# Reading an antibody interface on the phosphomevalonate dehydratase small subunit

This site on the small subunit of phosphomevalonate dehydratase posed a problem of mixed chemistry. One helix displayed several isoleucines beside a glutamate, while another offered valine, tyrosine and arginine. An antibody had to cover the nonpolar surface without stripping water from charged groups and leaving them unpaired. All structures and binding outcomes here were computed, and none was measured.

Target sequence: MRIAGRPVSEGVARGQVLLSREPITFFGGVDPKTSEVVEPSHPLKGEKLAGKILVFPHSKGSTVGSYVLLRMAKRGVAPAGVVTVRPDEVVIIGCIISGIPSMTGIDEASLGKIRPGSLAEIRVGRSHAELVLYE

Starting antibody Fv: VH: EVQLVQSGAEVKKPGESLKISCKGSGYSPDYLIIGWVRQMPGKGLEWMGIIIMFVDYIRYSPSFQGQVTISADKSITTAYLQWSSLKASDTAMYYCARGLFPGDIPYWGQGTLVTVSS VL: DIVMTQTPLSSPVTLGQPASISCRSSQSLRLDDDTSILSWLQQRPGQPPRLLIYDASNRDSGVPDRFSGSGAGTDFTLKISRVEAEDVGVYYCMQTFDGTRTFGGGTKVEIK

Co-folded model of the target and the binder:
């Protein structure tokens, strides 16, 4: 299955999909040392973002969440790629400054079609972006 | 090199519309992030909002939400600030700036003086 | 919104003497790694603002070393070790820690 979107940060990466239908709080909700989701009520609590293709609707919380993404990248524990439903300042800036492949603007209905944990490849060029799901 | 060139000074009357521009040049436009800042005569700086052109993302300061319209034409790497009906209290210097975000290096336009008087 | 308070409002200084400008935020600007997200801007008369200091203490490229920033959390200081004629202008602190960017009220540095 292929899901089209808008490019945010160029690159190609593979990883296991980590899917949430709930927004993610990066500042205070993700540990920048380990990439673990620590927000108490979040569906992904306890999951590590490192190496995953993270798929979620948008972030919430402070715009310094972009620095949480940067800190994870500097420690080698960032997501391999990031996909959002709608444009989100935290994710856009964080992925650009961190060099994390990223795309946005996917159809919200696509979230329901993605099998959690499936292997995916994010492909982001200058004018096009797609998420390719395997199995 | 990155340059931000703003449109020229404007003298308007209350109730008139206005659209001022900020054109970026010198670099790849793919990550152009433009903020707008107001400076009223003799006053400090006020952040108005931000636009990220290539993903159609706009965020307004709460004080300016509904007071102005921020837009862009990404084909010419130009951001706009627009009023549908000017008030005398809109008299100010308006700056565009790139990188009013943590970790970016800000580049400022030269400013556009808008004067609104009867 | 995070409120930024600058003091003094005006700082008349003799050429070659130091100047010190204080900025206080209504809440901590500190990240998890102790970095504080605070910038200092210079606005010379008739000119747009210019970045001097980012992350509380890092000089931007091309900024003379007589400018230094210090502080963390809620209390920050910009120092000019020896004021020169070209340093006349208004200095602003700015936070970009949350989604609303806010500026201090400005400090006018002038030669007496």
């Amino acid at each position: 299955m292929r899901i089209a979107g808008r490019p945010v940060s160029e690159g190609v990466a593979r990883g296991q999909v980590l899917l949430s239908r709930e927004p993610i709080t990066f500042f205070g909700g993700v540990d920048p040392k380990t990439s673990e989701v620590v927000e108490p009520s979040h569906p992904l609590k306890g999951e590590k973002l490192a190496g995953k293709i993270l798929v979620f609707p948008h972030s919430k919380g402070s715009t310094v969440g972009s620095y949480v993404l940067l800190r994870m990248a500097k420690r080698g524990v960032a997501p391999a790629g990031v996909v959002t439903v709608r444009p989100d300042e935290v994710v856009i800036i964080g992925c650009i400054i961190s060099g994390i492949p990223s795309m946005t603007g996917i159809d919200e209905a696509s979230l329901g079609k993605i099998r959690p944990g499936s292997l995916a490849e994010i492909r982001v060029g200058r004018s096009h972006a797609e998420l390719v799901l395997y199995e | 090199e990155v340059q931000l060139v703003q449109s020229g000074a404007e003298v308007k009357k209350p109730g008139e519309s206005l659209k001022i521009s900020c054109k970026g040049s010198g670099y790849s436009p793919d990550y152009l992030i433009i903020g707008w800042v107001r400076q009223m005569p003799g006053k400090g700086l006020e952040w108005m909002g931000i636009i990220i052109m290539f993903v159609d993302y706009i965020r307004y300061s709460p004080s300016f939400q509904g007071q102005v319209t921020i837009s862009a034409d990404k084909s010419i790497t130009t951001a706009y600030l627009q009023w549908s009906s000017l008030k005398a209290s809109d008299t100010a210097m308006y700056y565009c700036a790139r990188g009013l975000f943590p970790g970016d290096i800000p580049y400022w336009g030269q400013g556009t003086l808008v004067t609104v008087s009867s | 919104d995070i409120v930024m308070t600058q003091t003094p409002l005006s700082s008349p200084v003799t050429l070659g003497q130091p100047a010190s400008i204080s900025c206080r935020s209504s809440q901590s600007l500190r990240l998890d790694d102790d970095t504080s997200i605070l910038s200092w801007l210079q606005q010379r008369p008739g000119q747009p603002p210019r970045l001097l200091i980012y992350d509380a203490s890092n000089r931007d490229s091309g900024v003379p070393d007589r400018f230094s920033g210090s502080g963390a959390g809620t209390d920050f200081t910009l120092k000019i070790s020896r004021v020169e004629a070209e340093d006349v202008g208004v200095y602003y602190c700015m936070q970009t820690f949350d989604g609303t960017r806010t500026f201090g009220g400005g400090t006018k540095v002038e030669i007496k």

Numbering runs sequentially along each chain. Antibody residues are marked heavy or light, and all others belong to the target.

At the start, the heavy chain lay mainly against Glu89, Ile92, Ile93 and Ile96. The light chain covered Phe27, Val64, Tyr67 and Arg71, and light Arg101 formed a salt bridge with Glu89. Each mutant was made from, and compared with, the best design so far, called the incumbent.

## Heavy Y31D

Heavy Tyr31, in CDR-H1, rested against Ile96. With aspartate in its place, the mutant came out far ahead in the prediction and became the incumbent.

The aspartate made no steady target contact, and light Asp33 lost its salt bridge to Arg71. However, heavy Ile50 now met Glu89, heavy Phe54 met Ile92, and heavy Leu100 met Ile96. Removing the bulky ring may have let the neighbouring loops settle against the helix.

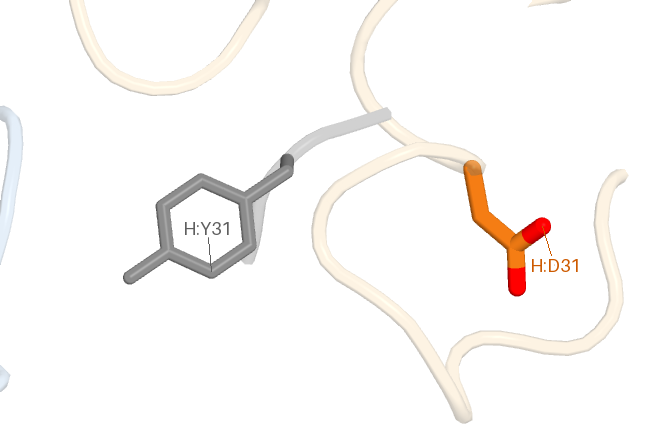
Heavy Y31D, with the old side chain gray and the new one orange; target residues, blue in close-ups, are too distant to be drawn here. The close-ups each come from a single predicted structure, whose polar contacts are dashed; the text counts only contacts that most of the models share.

## Heavy I50Y/I52M

Both of these CDR-H2 isoleucines touched Glu89, and heavy Ile52 also touched Ile92. Predicted binding was greatly reduced by the pair of mutations, and the incumbent stayed.

Heavy Tyr50 hydrogen-bonded to Glu89, heavy Met52 extended the old packing to Ile93, and light Asp33 regained its salt bridge. These gains did not explain the result. Crowding near Glu89 was possible, but neither mutation was tested alone.

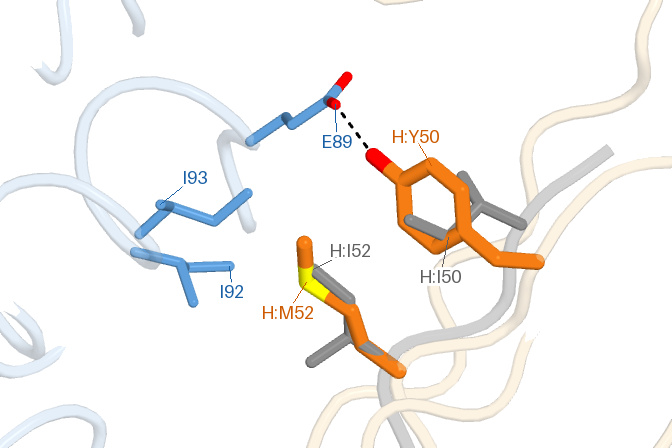
Heavy I50Y/I52M with target Glu89, Ile92 and Ile93.

## Light L31Y/G99Y

Light Leu31 in CDR-L1 lay against Phe27, Val64 and Tyr67, while light Gly99 in CDR-L3 made a backbone hydrogen bond to Thr63. Putting tyrosine at both positions improved predicted binding, and both mutations were carried forward.

Light Tyr31 kept the leucine's partners and added Arg71. Light Tyr99 traded the hydrogen bond for packing against Thr63, Glu89 and Val90. Elsewhere, light Asp55 gained a hydrogen bond to Tyr67 and heavy Pro29 reached Ile96, while heavy Leu100 lost its packing. The rings probably helped by covering more surface, though the credit could not be divided.

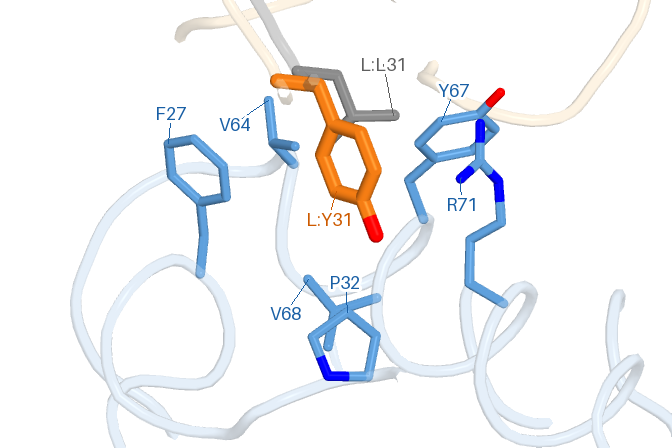
Light L31Y with target Phe27, Pro32, Val64, Tyr67, Val68 and Arg71.

## Heavy D30L

Heavy Asp30 in CDR-H1 only grazed Ile96. The leucine mutant came out ahead in the prediction and took over as incumbent.

Heavy Leu30 packed against both Ile96 and Ile97, with no other contacts changing. A carboxylate is costly to desolvate beside isoleucines, which cannot compensate its charge, so a hydrocarbon of similar shape was plausibly the better match.

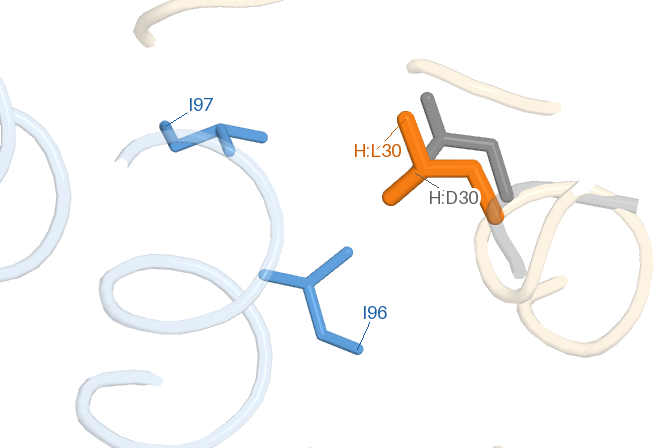
Heavy D30L with target Ile96 and Ile97.

## Heavy I33M/F101V

Heavy Ile33 in CDR-H1 and heavy Phe101 in CDR-H3 converged on Ile93. Changing them to methionine and valine reduced predicted binding, so the mutant was set aside.

Both new side chains still reached Ile93, but light Thr35 lost its hydrogen bond to Arg71. That loss or a looser fit around Ile93 may have mattered, and this mutant alone could not show which mutation was responsible.

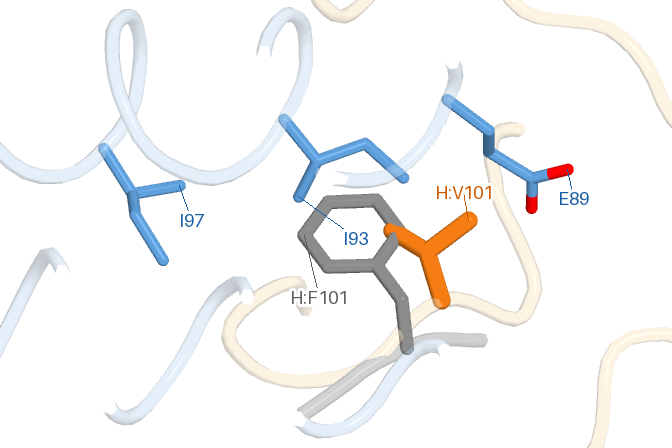
Heavy F101V with target Glu89, Ile93 and Ile97.

## Heavy G103I / light R101L

Heavy Gly103 in CDR-H3 made glancing contact with Tyr67, Leu70 and Ile97, and light Arg101 in CDR-L3 paired with Glu89. With isoleucine and leucine in their respective places, the mutant fell far behind the incumbent in the prediction.

Heavy Ile103 packed against Tyr67 and Leu70, whereas light Leu101 found no steady partner. Heavy Pro29, Ile52 and Phe54 each lost packing, despite gains nearby. Depriving Glu89 of its countercharge was a likely cost, but a branched residue in place of glycine could also have strained CDR-H3.

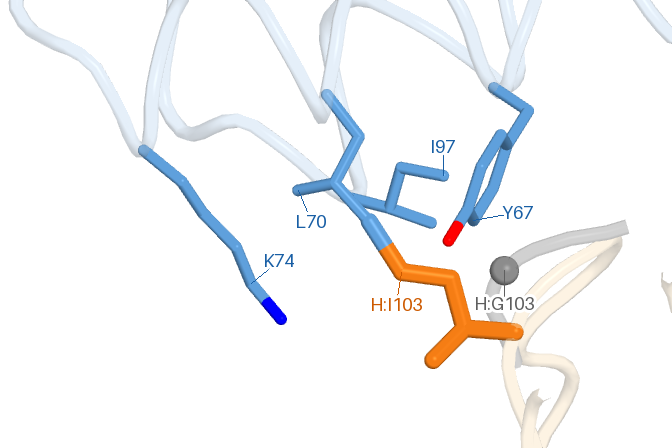
Heavy G103I with target Tyr67, Leu70, Lys74 and Ile97.

## Light I37E

Light Ile37 in CDR-L1 leaned on Tyr67. Glutamate here sharply reduced predicted binding and was not kept.

Light Glu37 formed a salt bridge with Arg71 instead, and the pose shifted. Light Asp32 and Asp34 paired with Arg75, while heavy Pro29, Ile52 and Val55 lost contacts. The new ion pairs apparently could not repay the lost packing, perhaps because water competes well for surface charges.

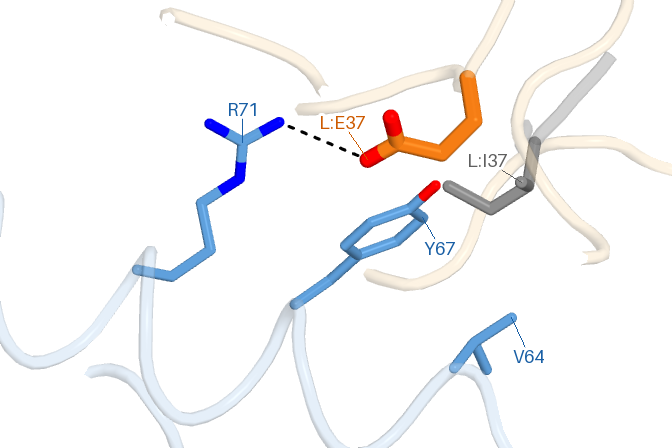
Light I37E with target Val64, Tyr67 and Arg71.

## Heavy F54V / light F97W

Heavy Phe54 in CDR-H2 spanned Val8, Ile92 and Ile96. Light Phe97 in CDR-L3 sat against Phe27 and Val64, with backbone hydrogen bonds to Ser62 and Thr63. Shrinking the first to valine and enlarging the second to tryptophan left predicted binding about unchanged, and the incumbent stood.

Heavy Val54 only brushed the target, while light Trp97 kept the old contacts except the bond to Ser62. Heavy Ile52 gained Ile93 and heavy Val55 made a backbone hydrogen bond to Arg6, which may have offset the losses.

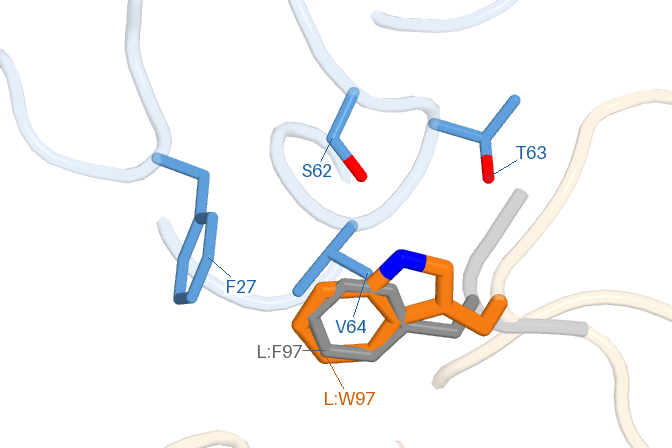
Light F97W with target Phe27, Ser62, Thr63 and Val64.

## Light R30K

Light Arg30 in CDR-L1 scarcely reached Phe27. The lysine mutant finished about level in the prediction and was not adopted. Its contact was equally marginal, as one might expect when one long cation replaces another at the rim.

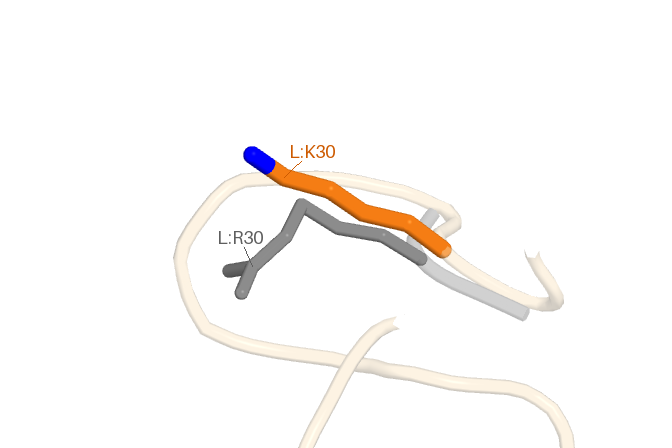
Light R30K, with no target residue near enough to be drawn.

## Heavy F54I / light Y31F

Heavy Phe54 covered Val8, Ile92 and Ile96, and light Tyr31 by now touched Phe27, Val64, Tyr67, Val68 and Arg71. Substituting isoleucine and phenylalanine, respectively, made little difference to predicted binding, so the incumbent remained.

Light Phe31 retained all of the tyrosine's partners, suggesting that the ring mattered more than the hydroxyl. Heavy Ile54 made only faint contact, heavy Leu30 lost Ile97, and heavy Ile52 again picked up Ile93.

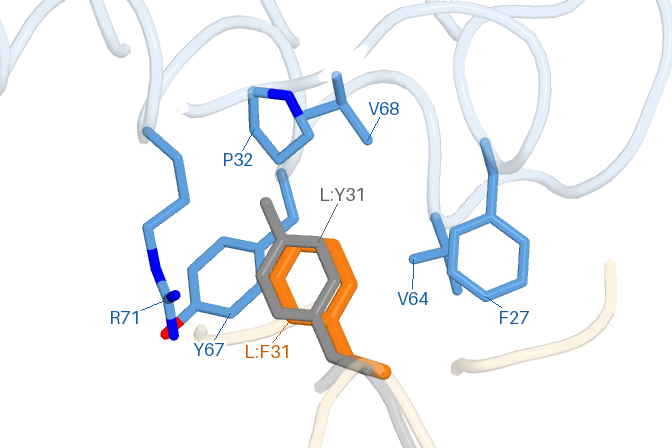
Light Y31F with target Phe27, Pro32, Val64, Tyr67, Val68 and Arg71.

## Heavy F101V

Heavy Phe101, which lay on Ile93, was now changed to valine on its own. Predicted binding was essentially unchanged, and the incumbent was retained.

Valine still contacted Ile93, although heavy Ile52 lost Glu89. The ring therefore seemed dispensable, and the setback with heavy I33M/F101V probably arose from the methionine, either alone or in combination with the valine.

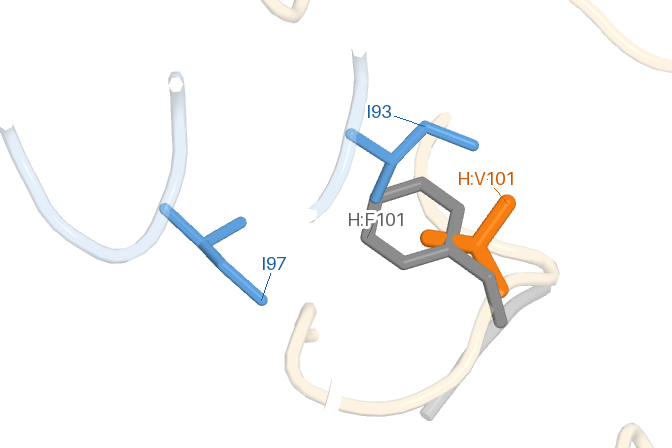
Heavy F101V with target Ile93 and Ile97.

## Heavy F101Y

Tyrosine added a hydroxyl to the same CDR-H3 ring beside Ile93. This mutant roughly tied with the incumbent in the prediction and did not replace it. The Ile93 contact persisted and no new one appeared, so the hydroxyl seemed to be accommodated without contributing.

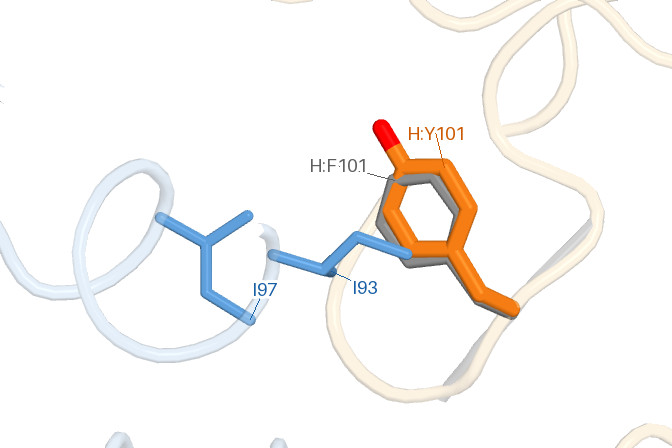
Heavy F101Y with target Ile93 and Ile97.

## Heavy F54Q

Glutamine put a polar side chain where heavy Phe54 had met Val8, Ile92 and Ile96. The prediction placed it neither clearly ahead nor behind, and phenylalanine stayed.

Heavy Gln54 held only Ile96, and heavy Leu30 lost Ile97. As in the mutant with valine here, heavy Ile52 reached Ile93 and heavy Val55 hydrogen-bonded to Arg6. The loop appeared able to redistribute its contacts when the ring was removed.

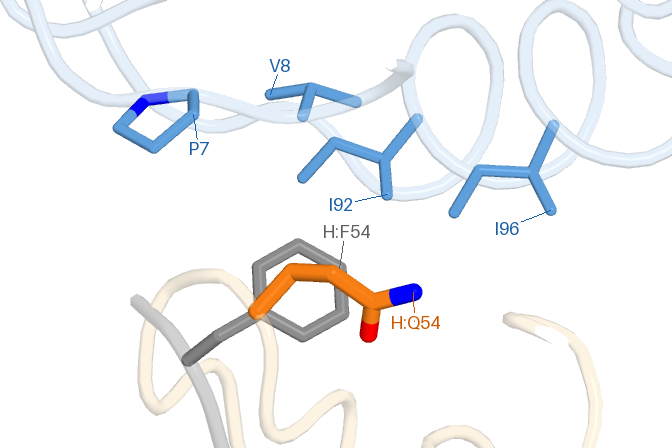
Heavy F54Q with target Pro7, Val8, Ile92 and Ile96.

## Light Y99N

In the incumbent, light Tyr99 packed against Thr63, Glu89 and Val90 and hydrogen-bonded to the Gly61 backbone. With asparagine, predicted binding stayed much the same, and the mutation was not carried forward.

Light Asn99 touched Thr63 and hydrogen-bonded to its backbone. Light Asp98 gained a backbone hydrogen bond to Thr63 as light Thr96 and Phe97 lost theirs, and heavy Pro102 replaced light Tyr31 against Val64. These exchanges may have balanced out, and a ring did not appear essential here.

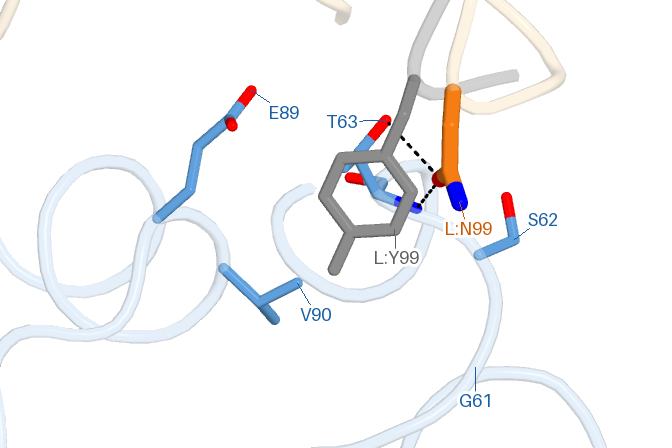
Light Y99N with target Gly61, Ser62, Thr63, Glu89 and Val90.

## Heavy D30L/Y31D with light L31Y/G99Y

The overall best design was the incumbent established by heavy D30L, which also carried heavy Y31D and light L31Y/G99Y. It came out far ahead of the start in the prediction, with a confidently modelled interface.

Final sequence: VH: EVQLVQSGAEVKKPGESLKISCKGSGYSPLDLIIGWVRQMPGKGLEWMGIIIMFVDYIRYSPSFQGQVTISADKSITTAYLQWSSLKASDTAMYYCARGLFPGDIPYWGQGTLVTVSS VL: DIVMTQTPLSSPVTLGQPASISCRSSQSLRYDDDTSILSWLQQRPGQPPRLLIYDASNRDSGVPDRFSGSGAGTDFTLKISRVEAEDVGVYYCMQTFDYTRTFGGGTKVEIK

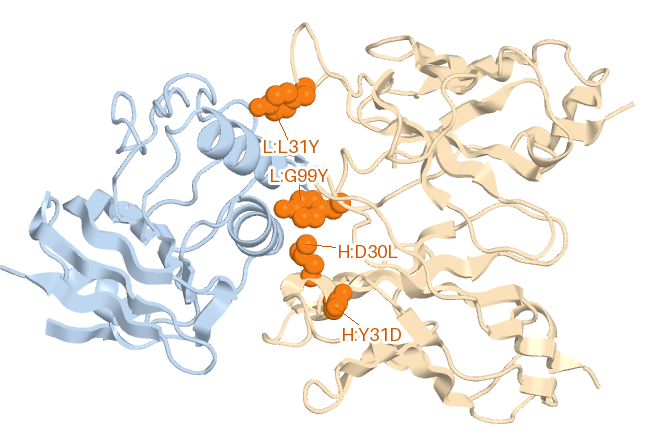
The final complex, with the target pale blue, the antibody pale orange and side chains that differ from the start as orange spheres.

## What this target wants from a binder

The predictions favored nonpolar cover for Ile92, Ile93, Ile96 and Ile97, supplied by heavy Pro29, Leu30, Ile33 and Ile52, with aspartate preferred to bulky tyrosine at heavy position 31. Heavy positions 54 and 101 shared that surface but were permissive: the first tolerated glutamine, and the second valine or tyrosine.

On the light chain, the favored designs had aromatic rings at positions 31 and 97 over Phe27 and Val64, isoleucine at 37 against Tyr67, and tyrosine or asparagine at 99 beside Thr63. They also gave the target's polar groups partners: light Arg101 and heavy Tyr57 for Glu89, light Asp32 and Thr35 for Arg71, and light Asp55 for Tyr67.

The predictions disfavored a carboxylate at heavy position 30 or light position 37, and probably methionine at heavy position 33. They also went strongly against heavy I50Y/I52M and heavy G103I / light R101L, each judged only as a pair. Added salt bridges and hydrogen bonds did not guarantee better predicted binding, so the safer course was to preserve the nonpolar packing and keep the target's charges paired.